# Mutations at a nanobody interface with cyclomaltodextrin glucanotransferase

The target is cyclomaltodextrin glucanotransferase from Bacillota, an enzyme that converts starch into cyclodextrins. The sequence used may represent a single domain, and the binder is a 113-residue nanobody.

Target sequence: MVTFGRTQVATRFFVNNAYTNYGQSLYIVGNIAELGNWNPDKAVGCFFNNTASIANYPTWFYDISLPAGTRIEYKYIKKDAAGNVVWESGSNHVYTTVTNGTGTVVDTW

Starting nanobody: DVQLVESGGGLVQPGGSLRLSCAASESYFRNAPIAWYRQGPGEQRELVAVIAGPDYTQYADSVKGRFTISRDNAKNMVYLLMSNLRPEDTAVYYCNRLNEEPWGQGTQVTVSS

Structure prediction before any mutation:
């Protein structure tokens, strides 16, 4: 898919209560190319959980450049080095990116 | 007002094969992770297979190598091809977007001699 003229905006995602086993990391995957078109092998991450002024385990964060004014659907996943995937429970998260500036999203695993 | 219709179940002998189908209204399955589940007698519903993105699949260990999940986005259909069926595969099979509700009526698969 080719998208012309689409403005990108920074979005900071926070995920609370995301407990992982040793070797697992947190990623986001969703319904647009910038979120991997639902393919866990193209999921975005690995989220950070050790940034004292921003987020500490079990809170994770990641900054992603996304198309402006765009409705997205997504889930978080946990992945280990072997590629094993644990999908977040429940319905997909839904968010519409801001039209300018920066966005912040706060979710809970 | 999503309508989920599972079909293709039936009675089959051990070692047999069945192909289950799952239809949903219009674009419900398009661009979403889709899963098959099953619920045996007196059991909780368990995840059997996931299809996500163009080429990503994931299976429960109990069915790996015997079941294949696939989808046809143009027809808004998802399939589960079941091979080498065993009596313990007897269950009502359900499809949906991964971890979402509501559930359809399911399709009964019975594996017995």
């Amino acid at each position: 898919m080719v998208t012309f003229g689409r403005t990108q905006v920074a979005t900071r995602f926070f995920v609370n209560n995301a407990y992982t086993n040793y070797g697992q990391s947190l990623y986001i995957v969703g319904n647009i190319a910038e979120l991997g078109n639902w393919n866990p092998d193209k999921a975005v991450g690995c989220f950070f959980n050790n940034t004292a002024s921003i987020a500490n385990y079990p809170t994770w964060f990641y900054d992603i450049s996304l198309p402006a004014g765009t409705r997205i659907e997504y889930k978080y996943i946990k992945k280990d080095a072997a590629g094993n995937v644990v999908w977040e429970s429940g319905s997909n998260h839904v968010y519409t990116t801001v039209t300018n500036g920066t966005g912040t999203v706060v979710d809970t695993w | 007002d999503v309508q989920l219709v599972e079909s293709g179940g039936g009675l089959v002998q051990p070692g047999g094969s069945l192909r289950l189908s799952c239809a949903a209204s219009e674009s419900y399955f398009r661009n979403a992770p889709i899963a098959w589940y099953r619920q045996g007698p007196g059991e909780q519903r368990e995840l059997v297979a996931v299809i996500a993105g163009p080429d990503y699949t994931q299976y429960a260990d109990s069915v790996k190598g015997r079941f294949t999940i696939s989808r046809d986005n143009a027809k808004n259909m998802v399939y589960l091809l079941m091979s080498n069926l065993r009596p313990e595969d007897t269950a009502v099979y359900y499809c949906n977007r991964l971890n979402e509700e509501p559930w359809g009526q399911g399709t009964q698969v019975t594996v017995s001699s």

The site on the target combines strand residues Glu73, Lys75, Val85 and Trp87 with loop residues Asn31, Asn37 to Asp41, and Glu88 to Asn92. Numbering is sequential along each chain and follows no antibody scheme. All structures are predicted, and every outcome is computed from them rather than measured. Each trial mutates the working design, the best so far, and is compared with it.

## 1. L98F

Leu98, in the binder's CDR3, rests against target Trp87. With L98F, predicted affinity falls sharply. The variant has no reliable pose, so the cause is uncertain, but a rigid ring may not fit where leucine does.

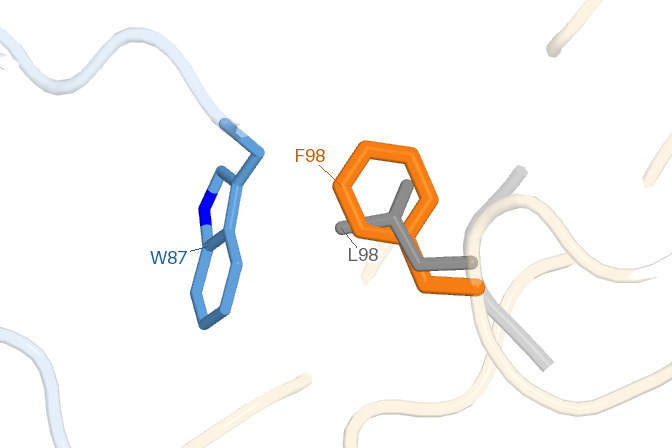
L98F beside target Trp87, with the old side chain in gray, the new one in orange and the target in blue. In every panel, a dashed line is a polar contact in that particular model; the text goes by what most predictions agree on, which may be fewer bonds.

## 2. G53Q

G53Q adds a side chain in CDR2, where glycine grazes target Asn37, Trp38 and Asn39. The modelled interface deteriorates greatly, and no dependable pose emerges. Glycine may be needed for close approach or for the shape of the binder's loop.

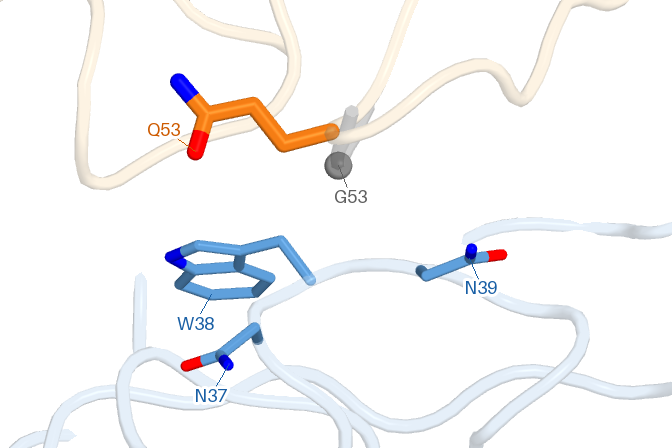
G53Q beside target Asn37, Trp38 and Asn39.

## 3. I34W and N99G

I34W alters a CDR1 residue with no consistent target contact. N99G removes a CDR3 side chain that hydrogen-bonds to the backbone of target Glu88 and lies against Ser89 and Gly90. Predicted affinity rises greatly, and both mutations enter the working design.

Trp34 also lacks a consistent contact, and Gly99 only brushes the target. However, binder Leu98 gains a contact with target Lys75 and a backbone-to-backbone hydrogen bond with Gly90, while binder Val50 meets target Trp87. Binder Arg97 loses its salt bridge to target Glu73, and binder Tyr56 leaves target Val85. Glycine may let CDR3 settle closer, although neither mutation is tested alone.

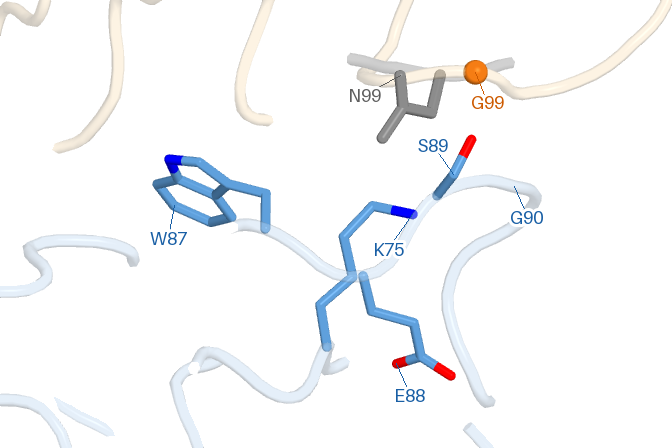
N99G with target Lys75 and Trp87 to Gly90.

## 4. Q58E

Gln58 in CDR2 hydrogen-bonds to target Trp87 and the backbone of Val85. Predicted affinity is much lower with Q58E. Glutamate keeps the Trp87 bond but loses the one to Val85, probably because a carboxylate cannot donate a hydrogen bond to a backbone carbonyl.

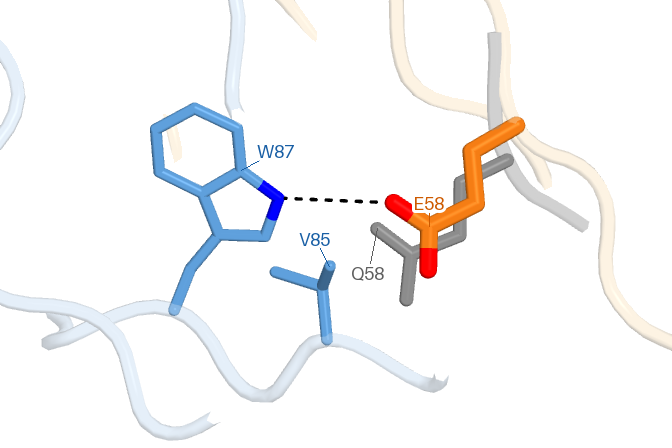
Q58E with target Val85 and Trp87.

## 5. Y56A

Y56A removes a CDR2 ring that lies against target Pro40. Predicted affinity falls steeply, and the binder cannot be placed with confidence. Aromatic rings stack well on proline, and alanine is probably too short to replace that contact.

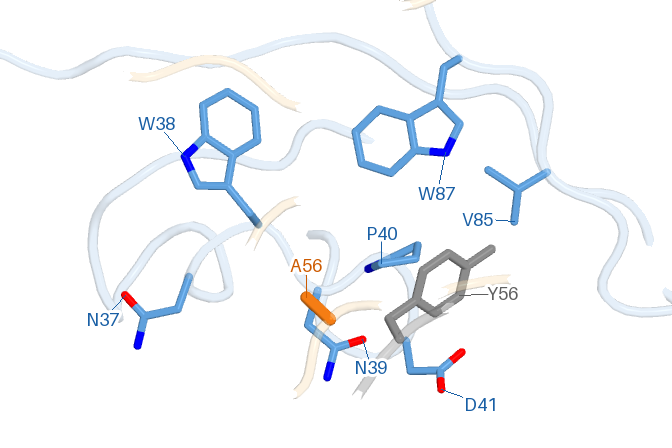
Y56A with target Asn37 to Asp41, Val85 and Trp87.

## 6. Q58I

Q58I puts a branched hydrocarbon in place of the amide bonded to target Val85 and Trp87. The modelled interface deteriorates severely, leaving no reliable pose. Like glutamate, isoleucine lacks a side-chain donor, which supports a need for the amide here.

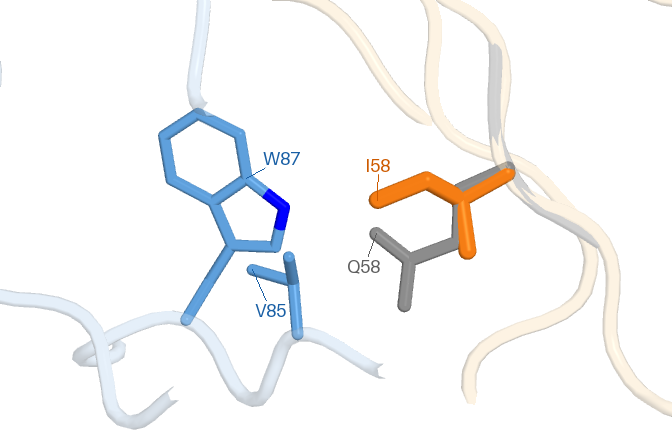
Q58I, laid onto the earlier design's pose, with target Val85 and Trp87.

## 7. P54E

Pro54 in CDR2 makes only glancing contact with target Asn37 and Asn39. With P54E, predicted affinity is higher, and the mutation is carried forward. Glu54 has no persistent target contact, so the contacts do not explain the gain. Relief of proline's backbone constraint is one possibility.

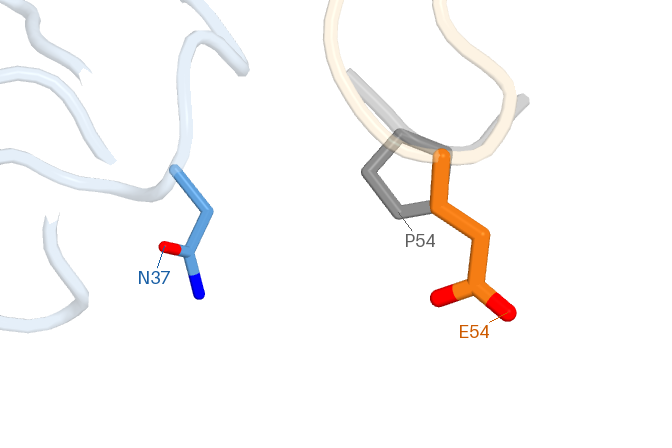
P54E near target Asn37.

## 8. G53L and Q58E

G53L enlarges the binder glycine beside target Asn37 to Asn39, while Q58E replaces the amide bonded to target Val85 and Trp87. Predicted affinity falls far below that of the working design, with no trustworthy pose. Q58E was harmful alone, so the share due to leucine is unknown.

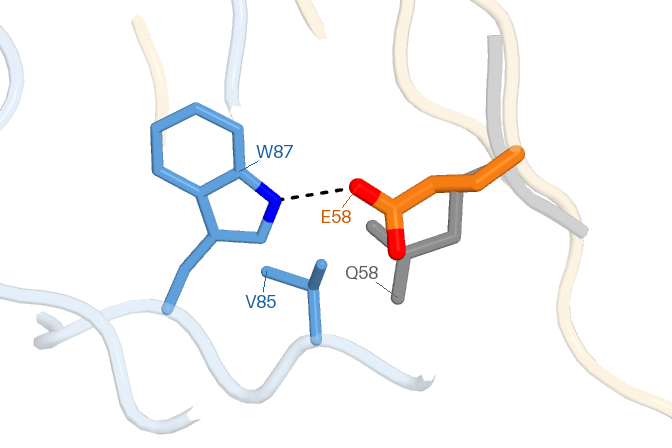
Q58E, one of the paired mutations, with target Val85 and Trp87.

## 9. A32I and A52Y

A32I changes a CDR1 alanine that skims target Trp38, and A52Y changes a CDR2 alanine seated against target Trp38 and Trp87. The modelled interface deteriorates greatly, and the pose becomes uncertain. Tyrosine may crowd the tryptophans, but either mutation could be responsible.

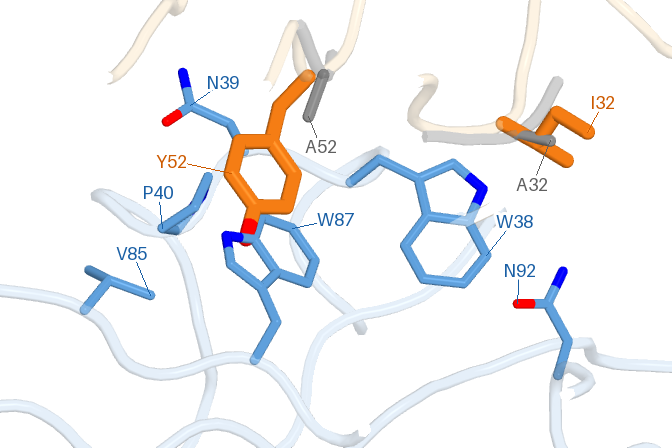
A52Y and A32I, laid onto the earlier design's pose, with target residues including Trp38, Trp87 and Asn92.

## 10. G99F

G99F places a ring in CDR3, where glycine lightly touches target Ser89 and Gly90. Predicted affinity is far lower.

Phe99 lies along target Trp87 to Gly90, binder Arg97 regains its salt bridge to target Glu73, and binder Glu100 hydrogen-bonds to the backbone of target Asn92. Binder Leu98, however, loses its contact with target Lys75 and its backbone bond to Gly90. The seating of Leu98 appears to matter more than the added contacts.

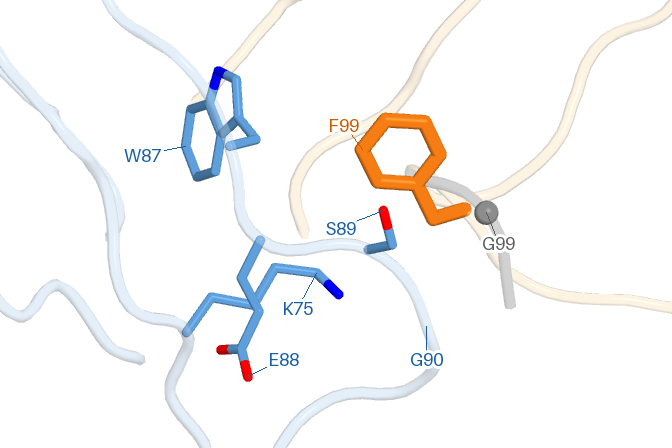
G99F with target Lys75 and Trp87 to Gly90.

## 11. G53Q and D55E

G53Q and D55E both alter CDR2, where Gly53 skirts target Asn37 to Asn39 and Asp55 just reaches Asn39. Predicted affinity falls sharply. Gln53 hydrogen-bonds to the backbone of target Asn37, while Glu55 has no lasting contact. Since G53Q was harmful alone, losing glycine is the likelier cause despite the new bond.

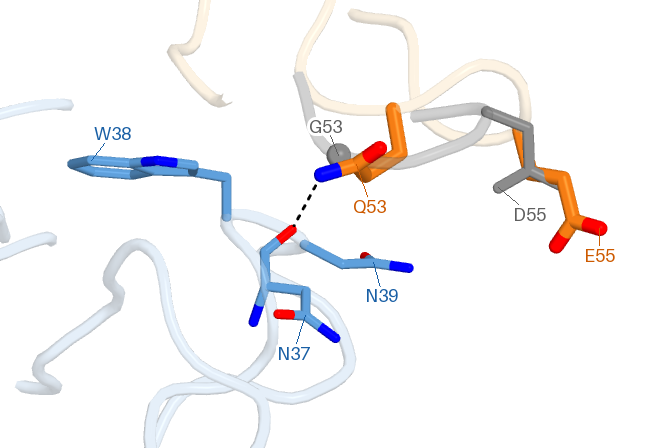
G53Q and D55E beside target Asn37, Trp38 and Asn39.

## 12. A32N

A32N introduces an amide in CDR1, where alanine has marginal contact with target Trp38. The modelled interface improves, and the mutation joins the working design. Asn32 hydrogen-bonds to target Asn92, an interaction that a methyl group cannot make and a plausible source of the gain.

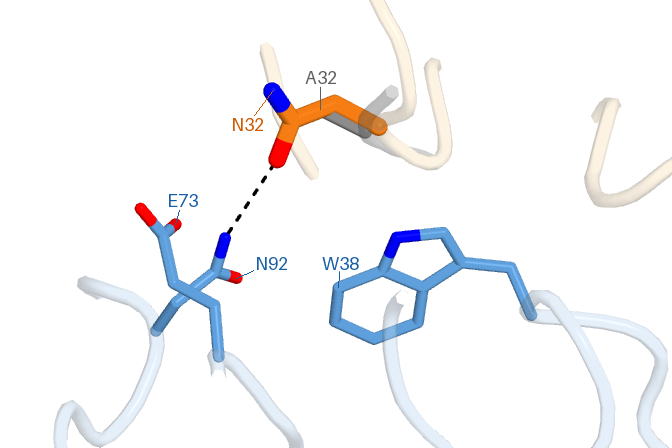
A32N with target Trp38, Glu73 and Asn92.

## 13. G99L

G99L adds an aliphatic side chain to the binder glycine bordering target Ser89 and Gly90. The result is much lower predicted affinity.

Leu99 contacts target Trp87 and Ser89 and takes over the backbone bond to Gly90. Binder Leu98 loses that bond and its contact with target Lys75, and binder Pro33 parts from target Trp87. As with phenylalanine, bulk at position 99 seems to unseat its neighbour.

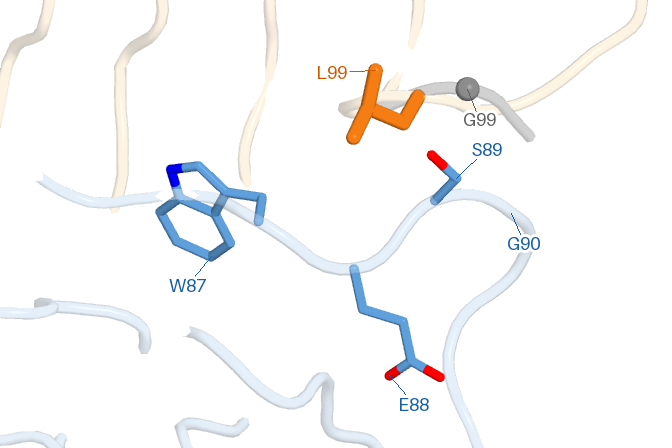
G99L with target Trp87 to Gly90.

## 14. N32E and D55E

N32E replaces the binder amide bonded to target Asn92, and D55E lengthens the aspartate that grazes target Asn39. Predicted affinity falls.

Glu32 only brushes target Trp38 and Asn92, and Glu55 finds no regular partner. Binder Asn31 loses its bond to the backbone of target Asn31, and binder Ala52 loses contact with target Trp38. The missing Asn92 bond may contribute, but neither mutation is isolated.

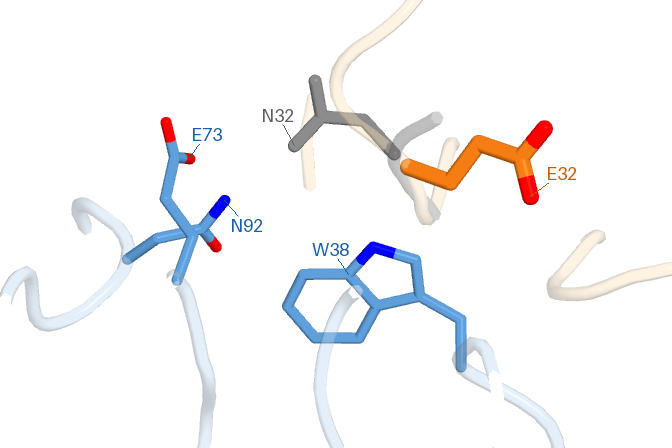
N32E with target Trp38, Glu73 and Asn92.

## 15. N31S

In CDR1, binder Asn31 lies against target Asn31 and hydrogen-bonds to its backbone, while its own backbone bonds to target Trp38. With N31S, the modelled interface deteriorates. Ser31 bonds to target Glu73 instead, and binder Asn32 loses its bond to target Asn92. The shorter side chain may favor a shifted loop that gives up more than it gains.

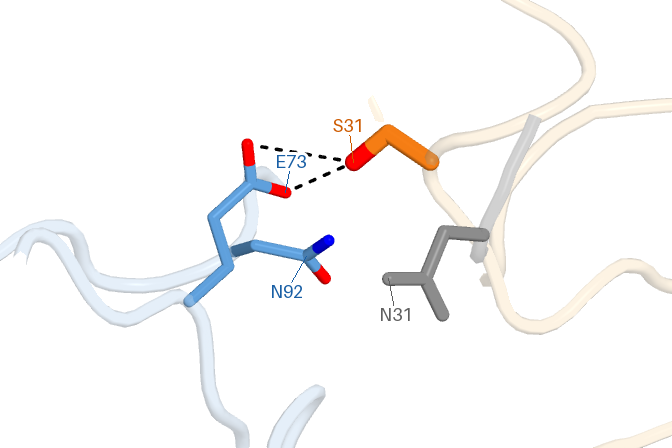
N31S, with the old binder laid onto the new pose, near target Glu73 and Asn92.

## 16. V50L and L98Q

V50L enlarges a CDR2 residue touching target Trp87. L98Q puts a polar residue in place of the leucine that contacts target Lys75 and Trp87 and shares a backbone bond with Gly90. Predicted affinity is far lower.

Both positions keep their contacts, although binder Asn31 loses its bond to the backbone of target Asn31. The contacts explain little of so large a fall. Crowding or burial of a polar amide beside target Trp87 could contribute.

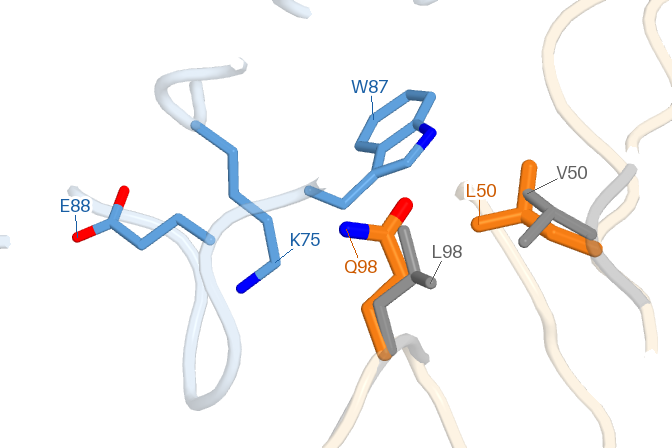
L98Q and V50L with target Lys75, Trp87 and Glu88.

## Final design

The best design comes from trial 12 and carries A32N, I34W, P54E and N99G. Its predicted affinity is far higher than that of the starting nanobody, and its interface is modelled with confidence.

Final sequence: DVQLVESGGGLVQPGGSLRLSCAASESYFRNNPWAWYRQGPGEQRELVAVIAGEDYTQYADSVKGRFTISRDNAKNMVYLLMSNLRPEDTAVYYCNRLGEEPWGQGTQVTVSS

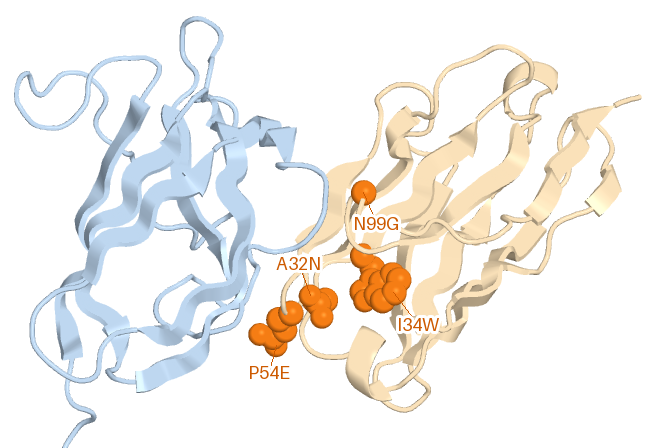
The final complex, with the target in pale blue, the binder in pale orange and side chains that differ from the start as orange spheres.

## What the target wants from a binder

The predictions favor compact nonpolar side chains around the target's tryptophans. Binder Pro33 and Ala52 meet both Trp38 and Trp87, while Val50 and Leu98 meet Trp87. Nearby, the aromatic ring of binder Tyr56 covers target Pro40, and binder Glu100 rests against target Ser91.

Around this core, the models prefer neutral amides at binder positions 31, 32 and 58. Asn31 bonds to the backbone of target Asn31, Asn32 to target Asn92, and Gln58 to target Trp87 and the Val85 backbone. Glycine is favored at binder positions 53 and 99, the latter probably because it lets Leu98 pair with the backbone of target Gly90. Binder Trp34 and Glu54 are retained without a clear contact role.

The predictions argue against adding side chains at 53 or 99, removing the ring at 56, introducing one at 98, or replacing the amides. Extra bulk or polarity beside the tryptophans also looks unfavorable, although that evidence comes mostly from paired mutations. New contacts are not expected to help when they displace the close fit of Leu98.